The target is a DNA-packaging protein from Hyphomicrobiales, or possibly one domain of it.

Target sequence: MTNIVTIVEAKAHLNITDDADDALISSKVEAAEAFVGRWTLLPLASMATVPADLRQAVLMLTGHFYENREATLVGVSADEVPFGVWDLINPHREWSF

Starting antibody Fv, numbered sequentially along each chain (H: marks heavy-chain residues, L: marks light-chain residues, and those without a prefix are the target's): VH: EVQLVESGGGLVQPGGSLRLSCAASGFPFNFISMNWVRQAPGKGLEWVSYIDPGGSEIYYADSVKGRFTISRDNAKNSLYLQMNSLRAEDTAVYYCARAKVFLVALFFHEALGYWGQGTLVTVSS VL: DIVMTQSPLSLPVTPGEPASISCRSSQSVVDDNGFNLLDWYLQKPGQSPQLLIYLASLRDSGVPDRFSGSGSGTDFTLKISRVEAEDVGVYYCMQSYDGSTFGQGTRLEIK

Predicted complex (target, then binder):
């Protein structure tokens, strides 16, 4: 797995300064990147430069998944995704296709 | 709040046509796969058709292939079912059904998580 | 086409007692990732269907924990540990491995 958002970026977004949850945070970044990438025409890893709004969508979802840890173990519904995440993804569906 | 409202049902003669519509609101329609499911009076559920968010992946039940056409207009948040060459066995309540998308262990699954109230189509002489 | 066969088709149950509904597919509904693409729905009298269980065993949000799903491959079971009056209706399994196909339904009734 290749993370487009680094652990450092994710921790900065979450305002986390120690390393205790690094494995957990990395797994949530992975889940968030998978979620966002479902909606783009190209995989995030295939983009030469990941747009800033897609990065922000991944960061917001990572925060959501981190605060709601059970969702990514049992399953997360698209209906649980913060509304602002959809607004960040939407331009890249039409653009990417 | 997710809302799905079907319309366009009615009485039609065999061989006739109808176009069903489903008005969607309360969710990002252009990200979500949509389905039609029907239920003949007193009978069980029968999946009819599927369309992906972009409109490029479309599937039909064998019972309707060649006669029904599913489509969507993402700008209008609307799903459609064009039904041609109607037969008596097409008589049913037709449900608009929205995919509910689950992420489980980095994989996606879609289930029919939201359903409209249905619209009745009666095909009779 | 994958045929989904449910049994029993009619299931009278005394309130407070368990209920078990079987669903069998004519071929495997397991995807390349090992997931059973099998969902369970309930249609209460006069209502539209509602999702209960997805991926054979996972409950949708808001579904009581007295409902559980199990099974793999071609054989699946929905169980209700203690039937309540509100559980009355018709239960359907559905595969989504190749197109989508519902079982014929199991009518759960209070006797």
């Amino acid at each position: 797995m290749t993370n487009i958002v680094t652990i450092v970026e994710a921790k900065a977004h979450l305002n986390i300064t120690d390393d205790a949850d690094d494995a957990l945070i990395s797994s949530k970044v992975e889940a968030a990147e998978a979620f966002v990438g479902r909606w783009t025409l190209l995989p995030l890893a295939s983009m030469a430069t990941v747009p800033a709004d897609l990065r922000q969508a991944v960061l917001m979802l990572t925060g959501h998944f981190y605060e709601n840890r059970e969702a990514t173990l049992v399953g997360v519904s698209a209906d649980e995704v913060p509304f602002g995440v959809w607004d960040l993804i939407n331009p890249h569906r039409e653009w990417s296709f | 709040e997710v809302q799905l409202v079907e319309s366009g049902g009615g009485l039609v003669q065999p061989g006739g046509s109808l176009r069903l519509s489903c008005a969607a609101s309360g969710f990002p329609f252009n990200f979500i796969s949509m389905n039609w499911v029907r239920q003949a009076p007193g009978k069980g559920l029968e999946w009819v058709s599927y369309i992906d968010p972009g409109g490029s992946e479309i599937y039909y039940a064998d019972s309707v292939k060649g006669r029904f056409t599913i489509s969507r207009d993402n700008a209008k948040n609307s799903l459609y079912l064009q039904m041609n060459s109607l037969r008596a066995e097409d008589t049913a309540v037709y449900y608009c059904a929205r995919a509910k998308v689950f992420l489980v262990a980095l994989f996606f699954h879609e289930a029919l998580g939201y359903w409209g109230q249905g619209t009745l189509v009666t095909v009779s002489s | 086409d994958i045929v989904m066969t449910q049994s029993p088709l009619s299931l009278p149950v005394t309130p407070g007692e368990p209920a078990s509904i079987s669903c069998r597919s004519s071929q495997s509904v397991v995807d390349d990732n090992g997931f059973n693409l099998l969902d369970w729905y309930l249609q209460k009298p006069g209502q539209s269907p509602q999702l209960l269980i997805y991926l054979a065993s996972l409950r949708d949000s808001g579904v009581p924990d007295r409902f559980s799903g199990s099974g793999s491959g071609t054989d699946f079971t929905l169980k209700i540990s203690r039937v309540e009056a509100e559980d009355v209706g018709v239960y359907y399994c559905m595969q989504s491995y190749d197109g989508s196909t519902f079982g014929q339904g199991t009518r759960l009734e209070i006797k």

Every structure and outcome here comes from computation rather than measurement.

The first candidate, H:p.Asn30Gln, is predicted to reduce affinity compared with the starting design. In CDR-H1, H:Asn30 hydrogen-bonds to the target's Asn90 and makes a backbone hydrogen bond with Arg93. Glutamine keeps the amide but holds it one carbon farther out, which may spoil the fit. This variant has no reliable modelled pose, so its contacts are unknown, and the starting design remains the running best.

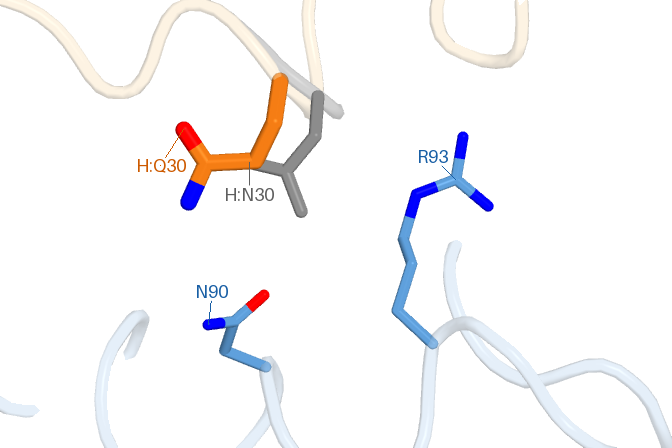
H:p.Asn30Gln beside Asn90 and Arg93, with the old side chain in gray, the new one in orange and target residues in blue. The close-ups each come from a single predicted structure, whose polar contacts are dashed; the discussion ignores those that don't recur across predictions.

With H:p.Val101Arg introduced, predicted affinity falls. H:Val101, in CDR-H3, pairs backbone to backbone with Ala78. Arginine could in principle make the same hydrogen bond, but the complex no longer settles into a convincing arrangement. Its long, charged side chain may simply be too much for a spot where the chains run so close.

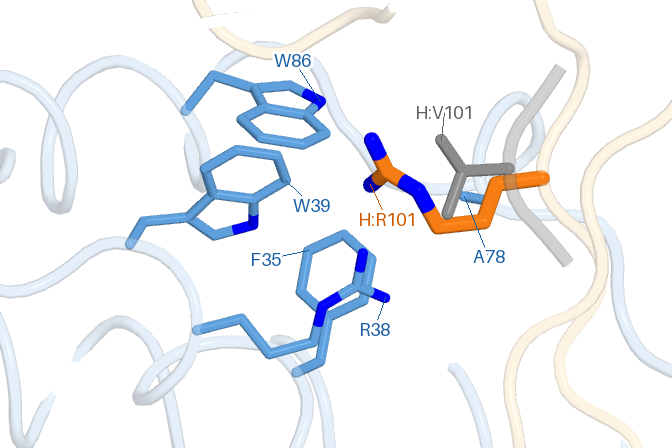
H:p.Val101Arg with Phe35, Arg38, Trp39, Ala78 and Trp86.

For H:p.Phe31Tyr, predicted affinity is diminished against the running best. H:Phe31 in CDR-H1 nestles among Trp39, Trp86, Ile89, Asn90 and Arg93, a largely hydrophobic setting. Tyrosine adds only a hydroxyl, yet its placement is uncertain. Burying that polar group probably demands room, or a hydrogen-bond partner, that the site lacks.

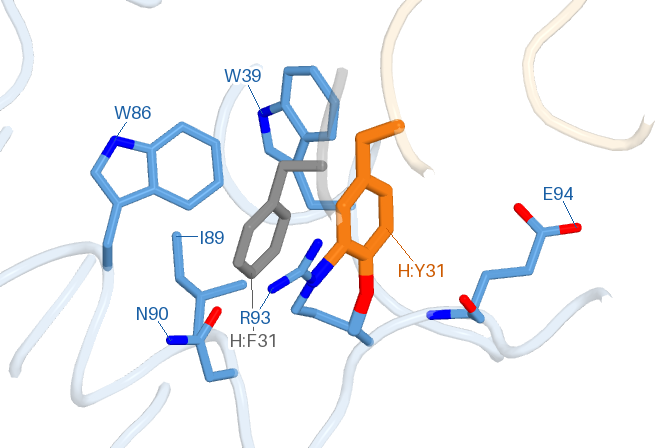
H:p.Phe31Tyr among Trp39, Trp86, Ile89, Asn90, Arg93 and Glu94.

Following H:p.Leu103Ala, the complex shows impaired binding in the prediction. H:Leu103 in CDR-H3 rests against the helical residues Ala31 and Phe35 while its backbone hydrogen-bonds to that of Val76. No dependable pose emerges for alanine, whose methyl group is presumably too short to cover that greasy patch.

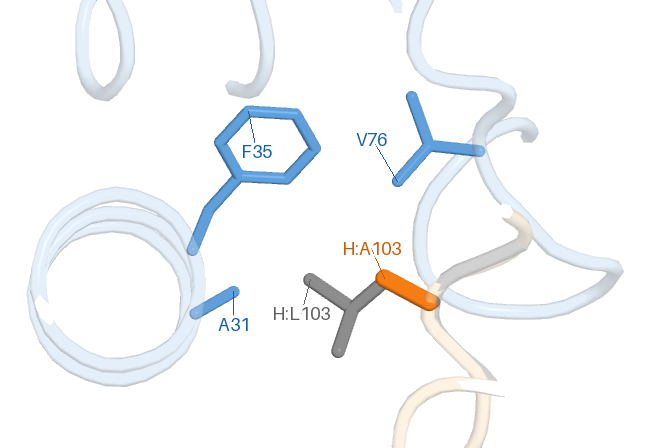
H:p.Leu103Ala laid onto the earlier design's pose, with Ala31, Phe35 and Val76.

The L:p.Tyr54Asp variant shows reduced predicted binding. This framework tyrosine only grazes Val74 and Gly75 in a target loop, and with aspartate the docking becomes doubtful. Such light contact does little to explain the loss, though the ring might help support the antibody's own loops.

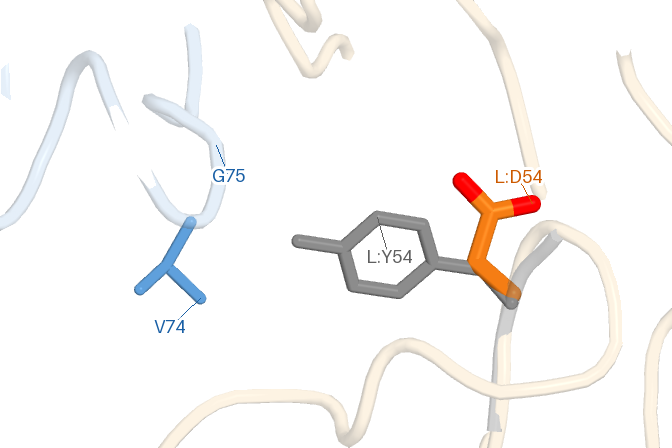
L:p.Tyr54Asp laid onto the earlier design's pose, near Val74 and Gly75.

H:p.Leu103Gly, compared with the running best, is predicted to lower affinity. Glycine removes the side chain that lies on Ala31 and Phe35, and may loosen the backbone that pairs with Val76. As with alanine, the complex cannot be placed with confidence, suggesting that leucine's nonpolar bulk matters here.

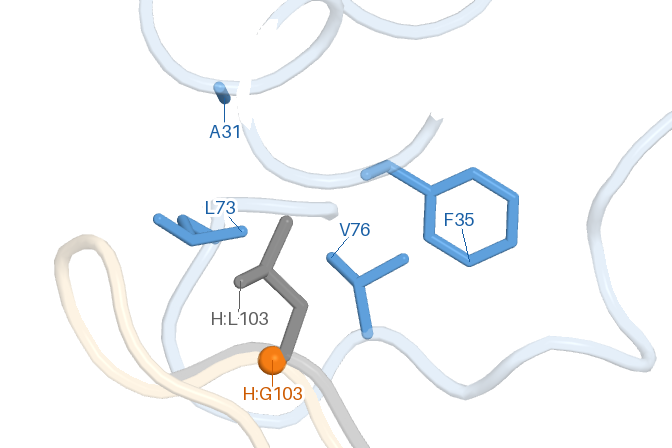
H:p.Leu103Gly with Ala31, Phe35, Leu73 and Val76.

With H:p.Phe108Ile in place, computed affinity drops. H:Phe108 in CDR-H3 lies against Ala34, Phe35 and Arg38 along a target helix. Isoleucine is still hydrophobic, but it replaces a flat ring with a shorter, branched chain, and it gives no trustworthy pose. Shape appears to count as well as greasiness.

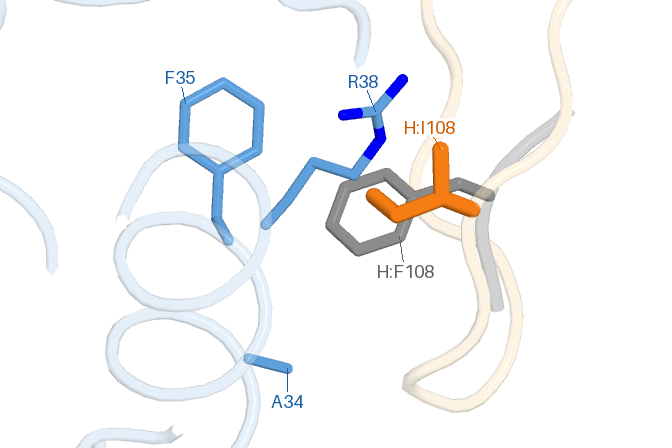
H:p.Phe108Ile against Ala34, Phe35 and Arg38.

For H:p.Phe108Tyr, modelled affinity is lower than that of the running best. This swap keeps a ring for Ala34, Phe35 and Arg38, but the binding arrangement is again unresolved. Taken with isoleucine, it suggests that the site prefers an aromatic ring without a polar tip.

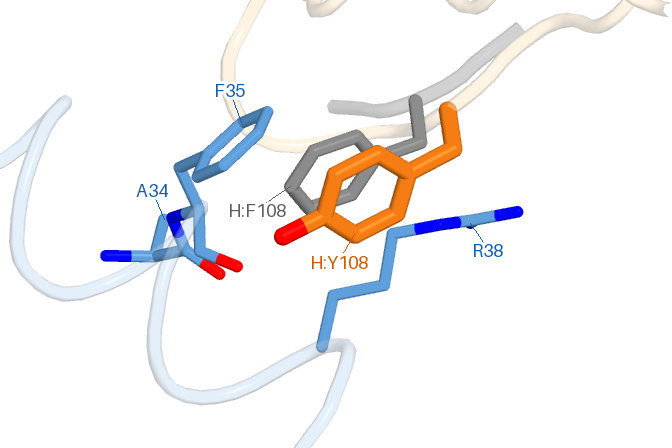
H:p.Phe108Tyr against Ala34, Phe35 and Arg38.

Following H:p.Pro28Val, the complex is expected to bind more weakly. H:Pro28 in CDR-H1 leans on Trp86, while the valine variant cannot be positioned reliably. Proline sits well against aromatic rings and also restrains the backbone, and a similarly sized valine may replace neither role.

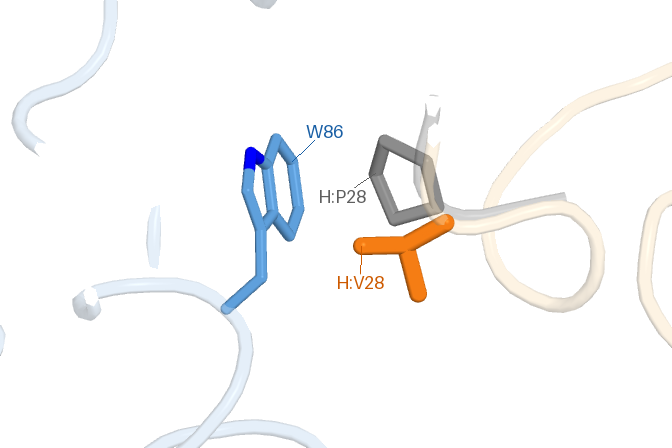
H:p.Pro28Val next to Trp86.

The H:p.Gly54Leu variant shows improved predicted binding. H:Gly54 in CDR-H2 has no lasting contact with the target, whereas leucine reaches the loop residue Arg93 and packs against it. Although arginine ends in a charge, its stem is hydrocarbon, which plausibly makes a good resting place for leucine. This candidate becomes the running best.

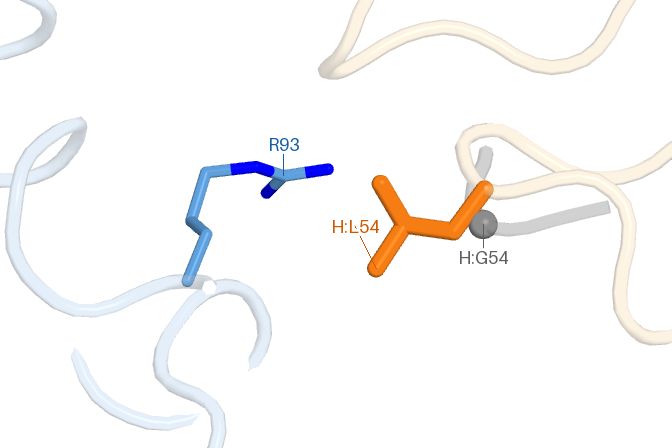
H:p.Gly54Leu beside Arg93.

H:p.Ile32Phe, compared with the running best, is predicted to enhance affinity. H:Ile32 in CDR-H1 makes no consistent target contact, but phenylalanine meets Ala78 and Trp86. Over in CDR-H3, H:Val101 also gains packing against Arg38. The larger ring seems to fill unused hydrophobic space and may snug up its surroundings. The swap is carried forward alongside H:Leu54.

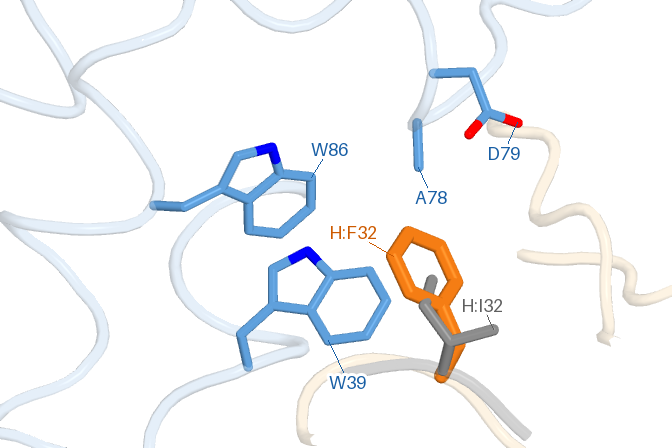
H:p.Ile32Phe with Trp39, Ala78, Asp79 and Trp86.

With H:p.Val101Phe introduced, predicted affinity declines. H:Val101 now packs against Arg38 and Ala78. Phenylalanine keeps the backbone hydrogen bond to Ala78 but trades that packing for contact with Trp39. Since arginine also fares worse here, the position probably suits a compact side chain.

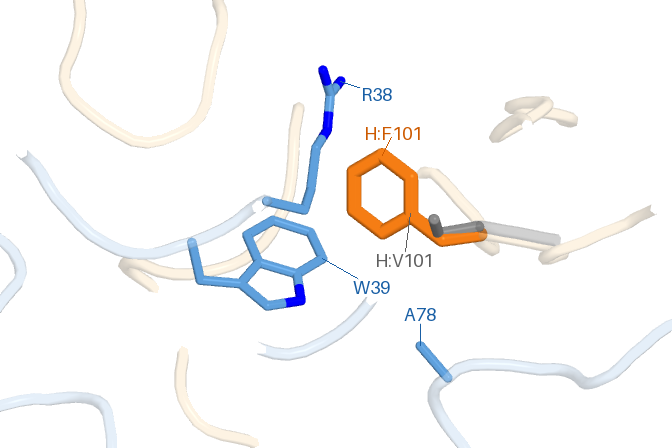
H:p.Val101Phe with Arg38, Trp39 and Ala78.

For L:p.Tyr54Leu, predicted affinity falls far below that of the running best. The framework tyrosine just brushes Gly75 at this stage, yet leucine leaves the complex without a credible pose. The contacts do not account for so large a loss. With both a charged and a nonpolar replacement doing worse, a structural role for the tyrosine is a reasonable guess.

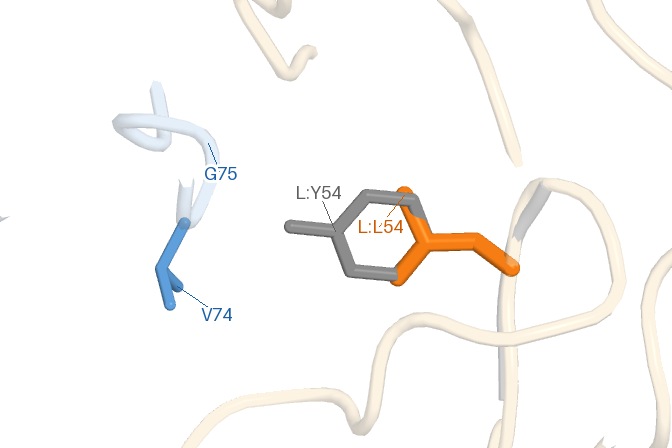
L:p.Tyr54Leu laid onto the earlier design's pose, near Val74 and Gly75.

Following H:p.Lys100Leu, the complex shows essentially unchanged predicted binding. H:Lys100 in CDR-H3 only skims Ser77 and Asp79, while leucine packs against Asp79. The lysine forms no salt bridge there, so there is probably little to lose, and a greasy group against an acid offers little to gain. The running best keeps its lysine.

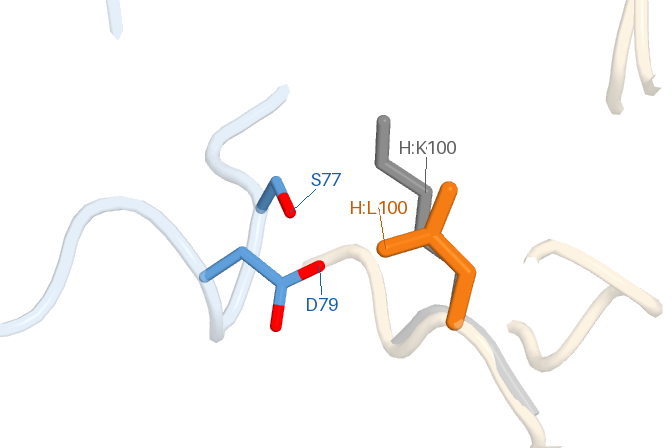
H:p.Lys100Leu near Ser77 and Asp79.

The H:p.Asn30His variant shows weaker binding in the model. Like asparagine, histidine hydrogen-bonds to Asn90 and keeps the backbone bond with Arg93, so the contacts leave the drop unexplained. As with glutamine, a larger side chain may just fit less comfortably.

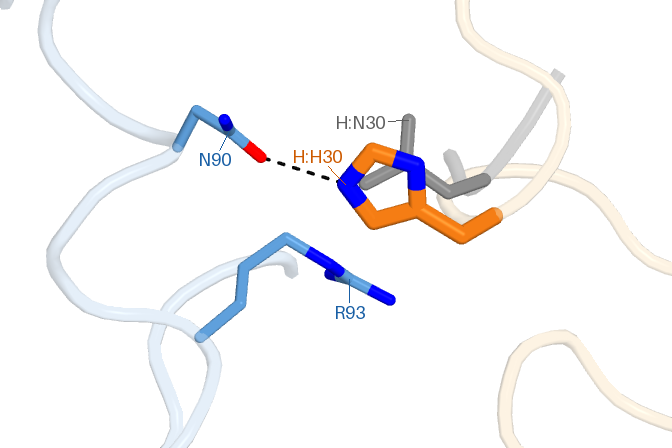
H:p.Asn30His beside Asn90 and Arg93.

H:p.Pro53Asp is predicted to raise affinity over the running best. H:Pro53 in CDR-H2 makes only glancing contact with Arg93, whereas aspartate forms a salt bridge with it. That likely complements the neighboring H:Leu54, giving the same arginine both a charged partner and a nonpolar one. The swap joins H:Phe32 and H:Leu54 in the running best.

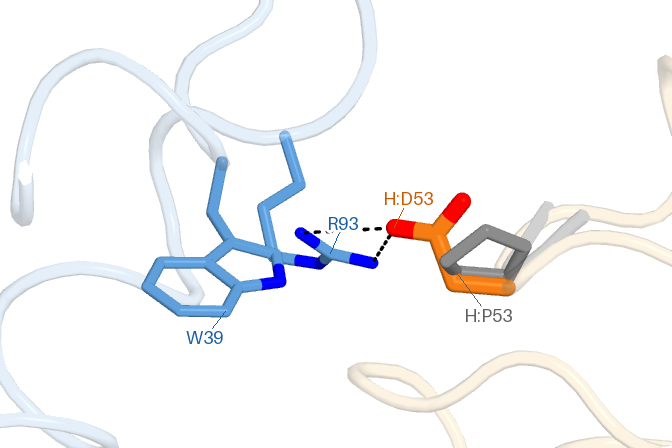
H:p.Pro53Asp with Trp39 and Arg93.

With H:p.Asn30Arg introduced, expected affinity goes down. The backbone hydrogen bond with Arg93 survives, but the bond to Asn90 is lost. Glutamine, histidine and arginine are all larger than asparagine and all do worse, which points to a preference for a short polar side chain. The swap is left behind.

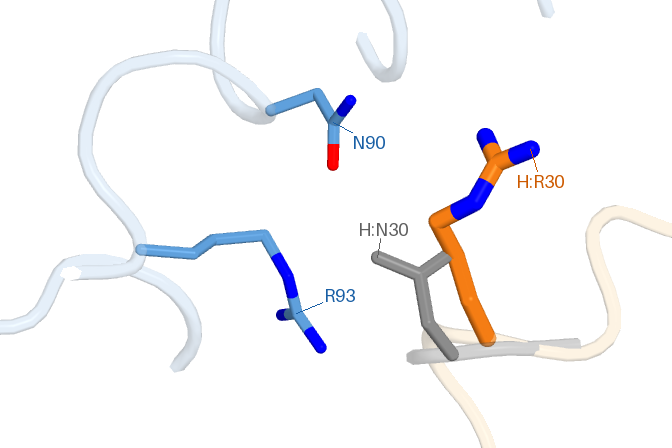
H:p.Asn30Arg beside Asn90 and Arg93.

The best design overall carries H:p.Ile32Phe + H:p.Pro53Asp + H:p.Gly54Leu. It is predicted to bind far better than the starting design, although its modelled interface is only moderately confident.

Final sequence: VH: EVQLVESGGGLVQPGGSLRLSCAASGFPFNFFSMNWVRQAPGKGLEWVSYIDDLGSEIYYADSVKGRFTISRDNAKNSLYLQMNSLRAEDTAVYYCARAKVFLVALFFHEALGYWGQGTLVTVSS VL: DIVMTQSPLSLPVTPGEPASISCRSSQSVVDDNGFNLLDWYLQKPGQSPQLLIYLASLRDSGVPDRFSGSGSGTDFTLKISRVEAEDVGVYYCMQSYDGSTFGQGTRLEIK

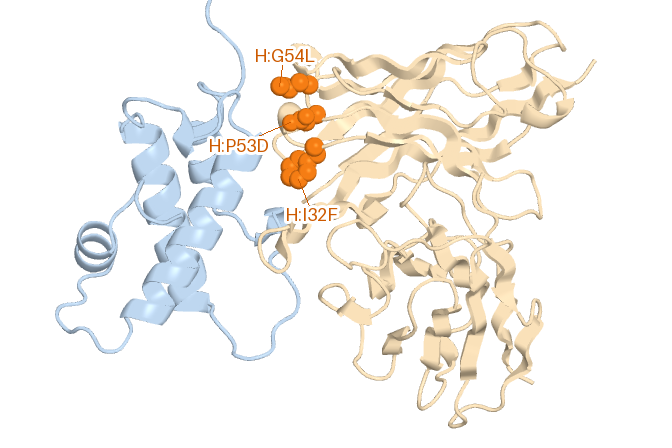
The whole final complex, with the target in pale blue, the binder in pale orange and the side chains that differ from the start as orange spheres.

For this target, the predictions favor hydrophobic packing against its helices. In CDR-H1, that means proline at H:28 on Trp86, phenylalanine at H:31 among Trp39, Trp86 and Ile89, and another phenylalanine at H:32 reaching Ala78 and Trp86. In CDR-H3, it means a compact valine at H:101, leucine at H:103 over Ala31 and Phe35, and phenylalanine at H:108 against Ala34, Phe35 and Arg38. The backbones of H:101 and H:103 also pair with Ala78 and Val76.

Around that core, the predictions favor well-matched polar partners: asparagine at H:30 for Asn90, and aspartate at H:53 for Arg93, with leucine at H:54 packing alongside. Salt bridges from H:Arg98 to Asp79 and from H:Glu110 to Arg38 appear in both the starting and final models, as do the contacts of H:Phe102, H:Leu106 and H:Tyr114, though none of these positions is tested.

The predictions argue against adding a hydroxyl at H:31 or H:108, giving up the ring at H:28 or H:108, enlarging H:30 or H:101, shrinking H:103, and replacing L:Tyr54, however slight its contact looks. H:100 accepts lysine or leucine about equally. Each predicted gain comes from a position that had little or no contact with the target, so the favored approach is to keep the established contacts and add matching chemistry next to them.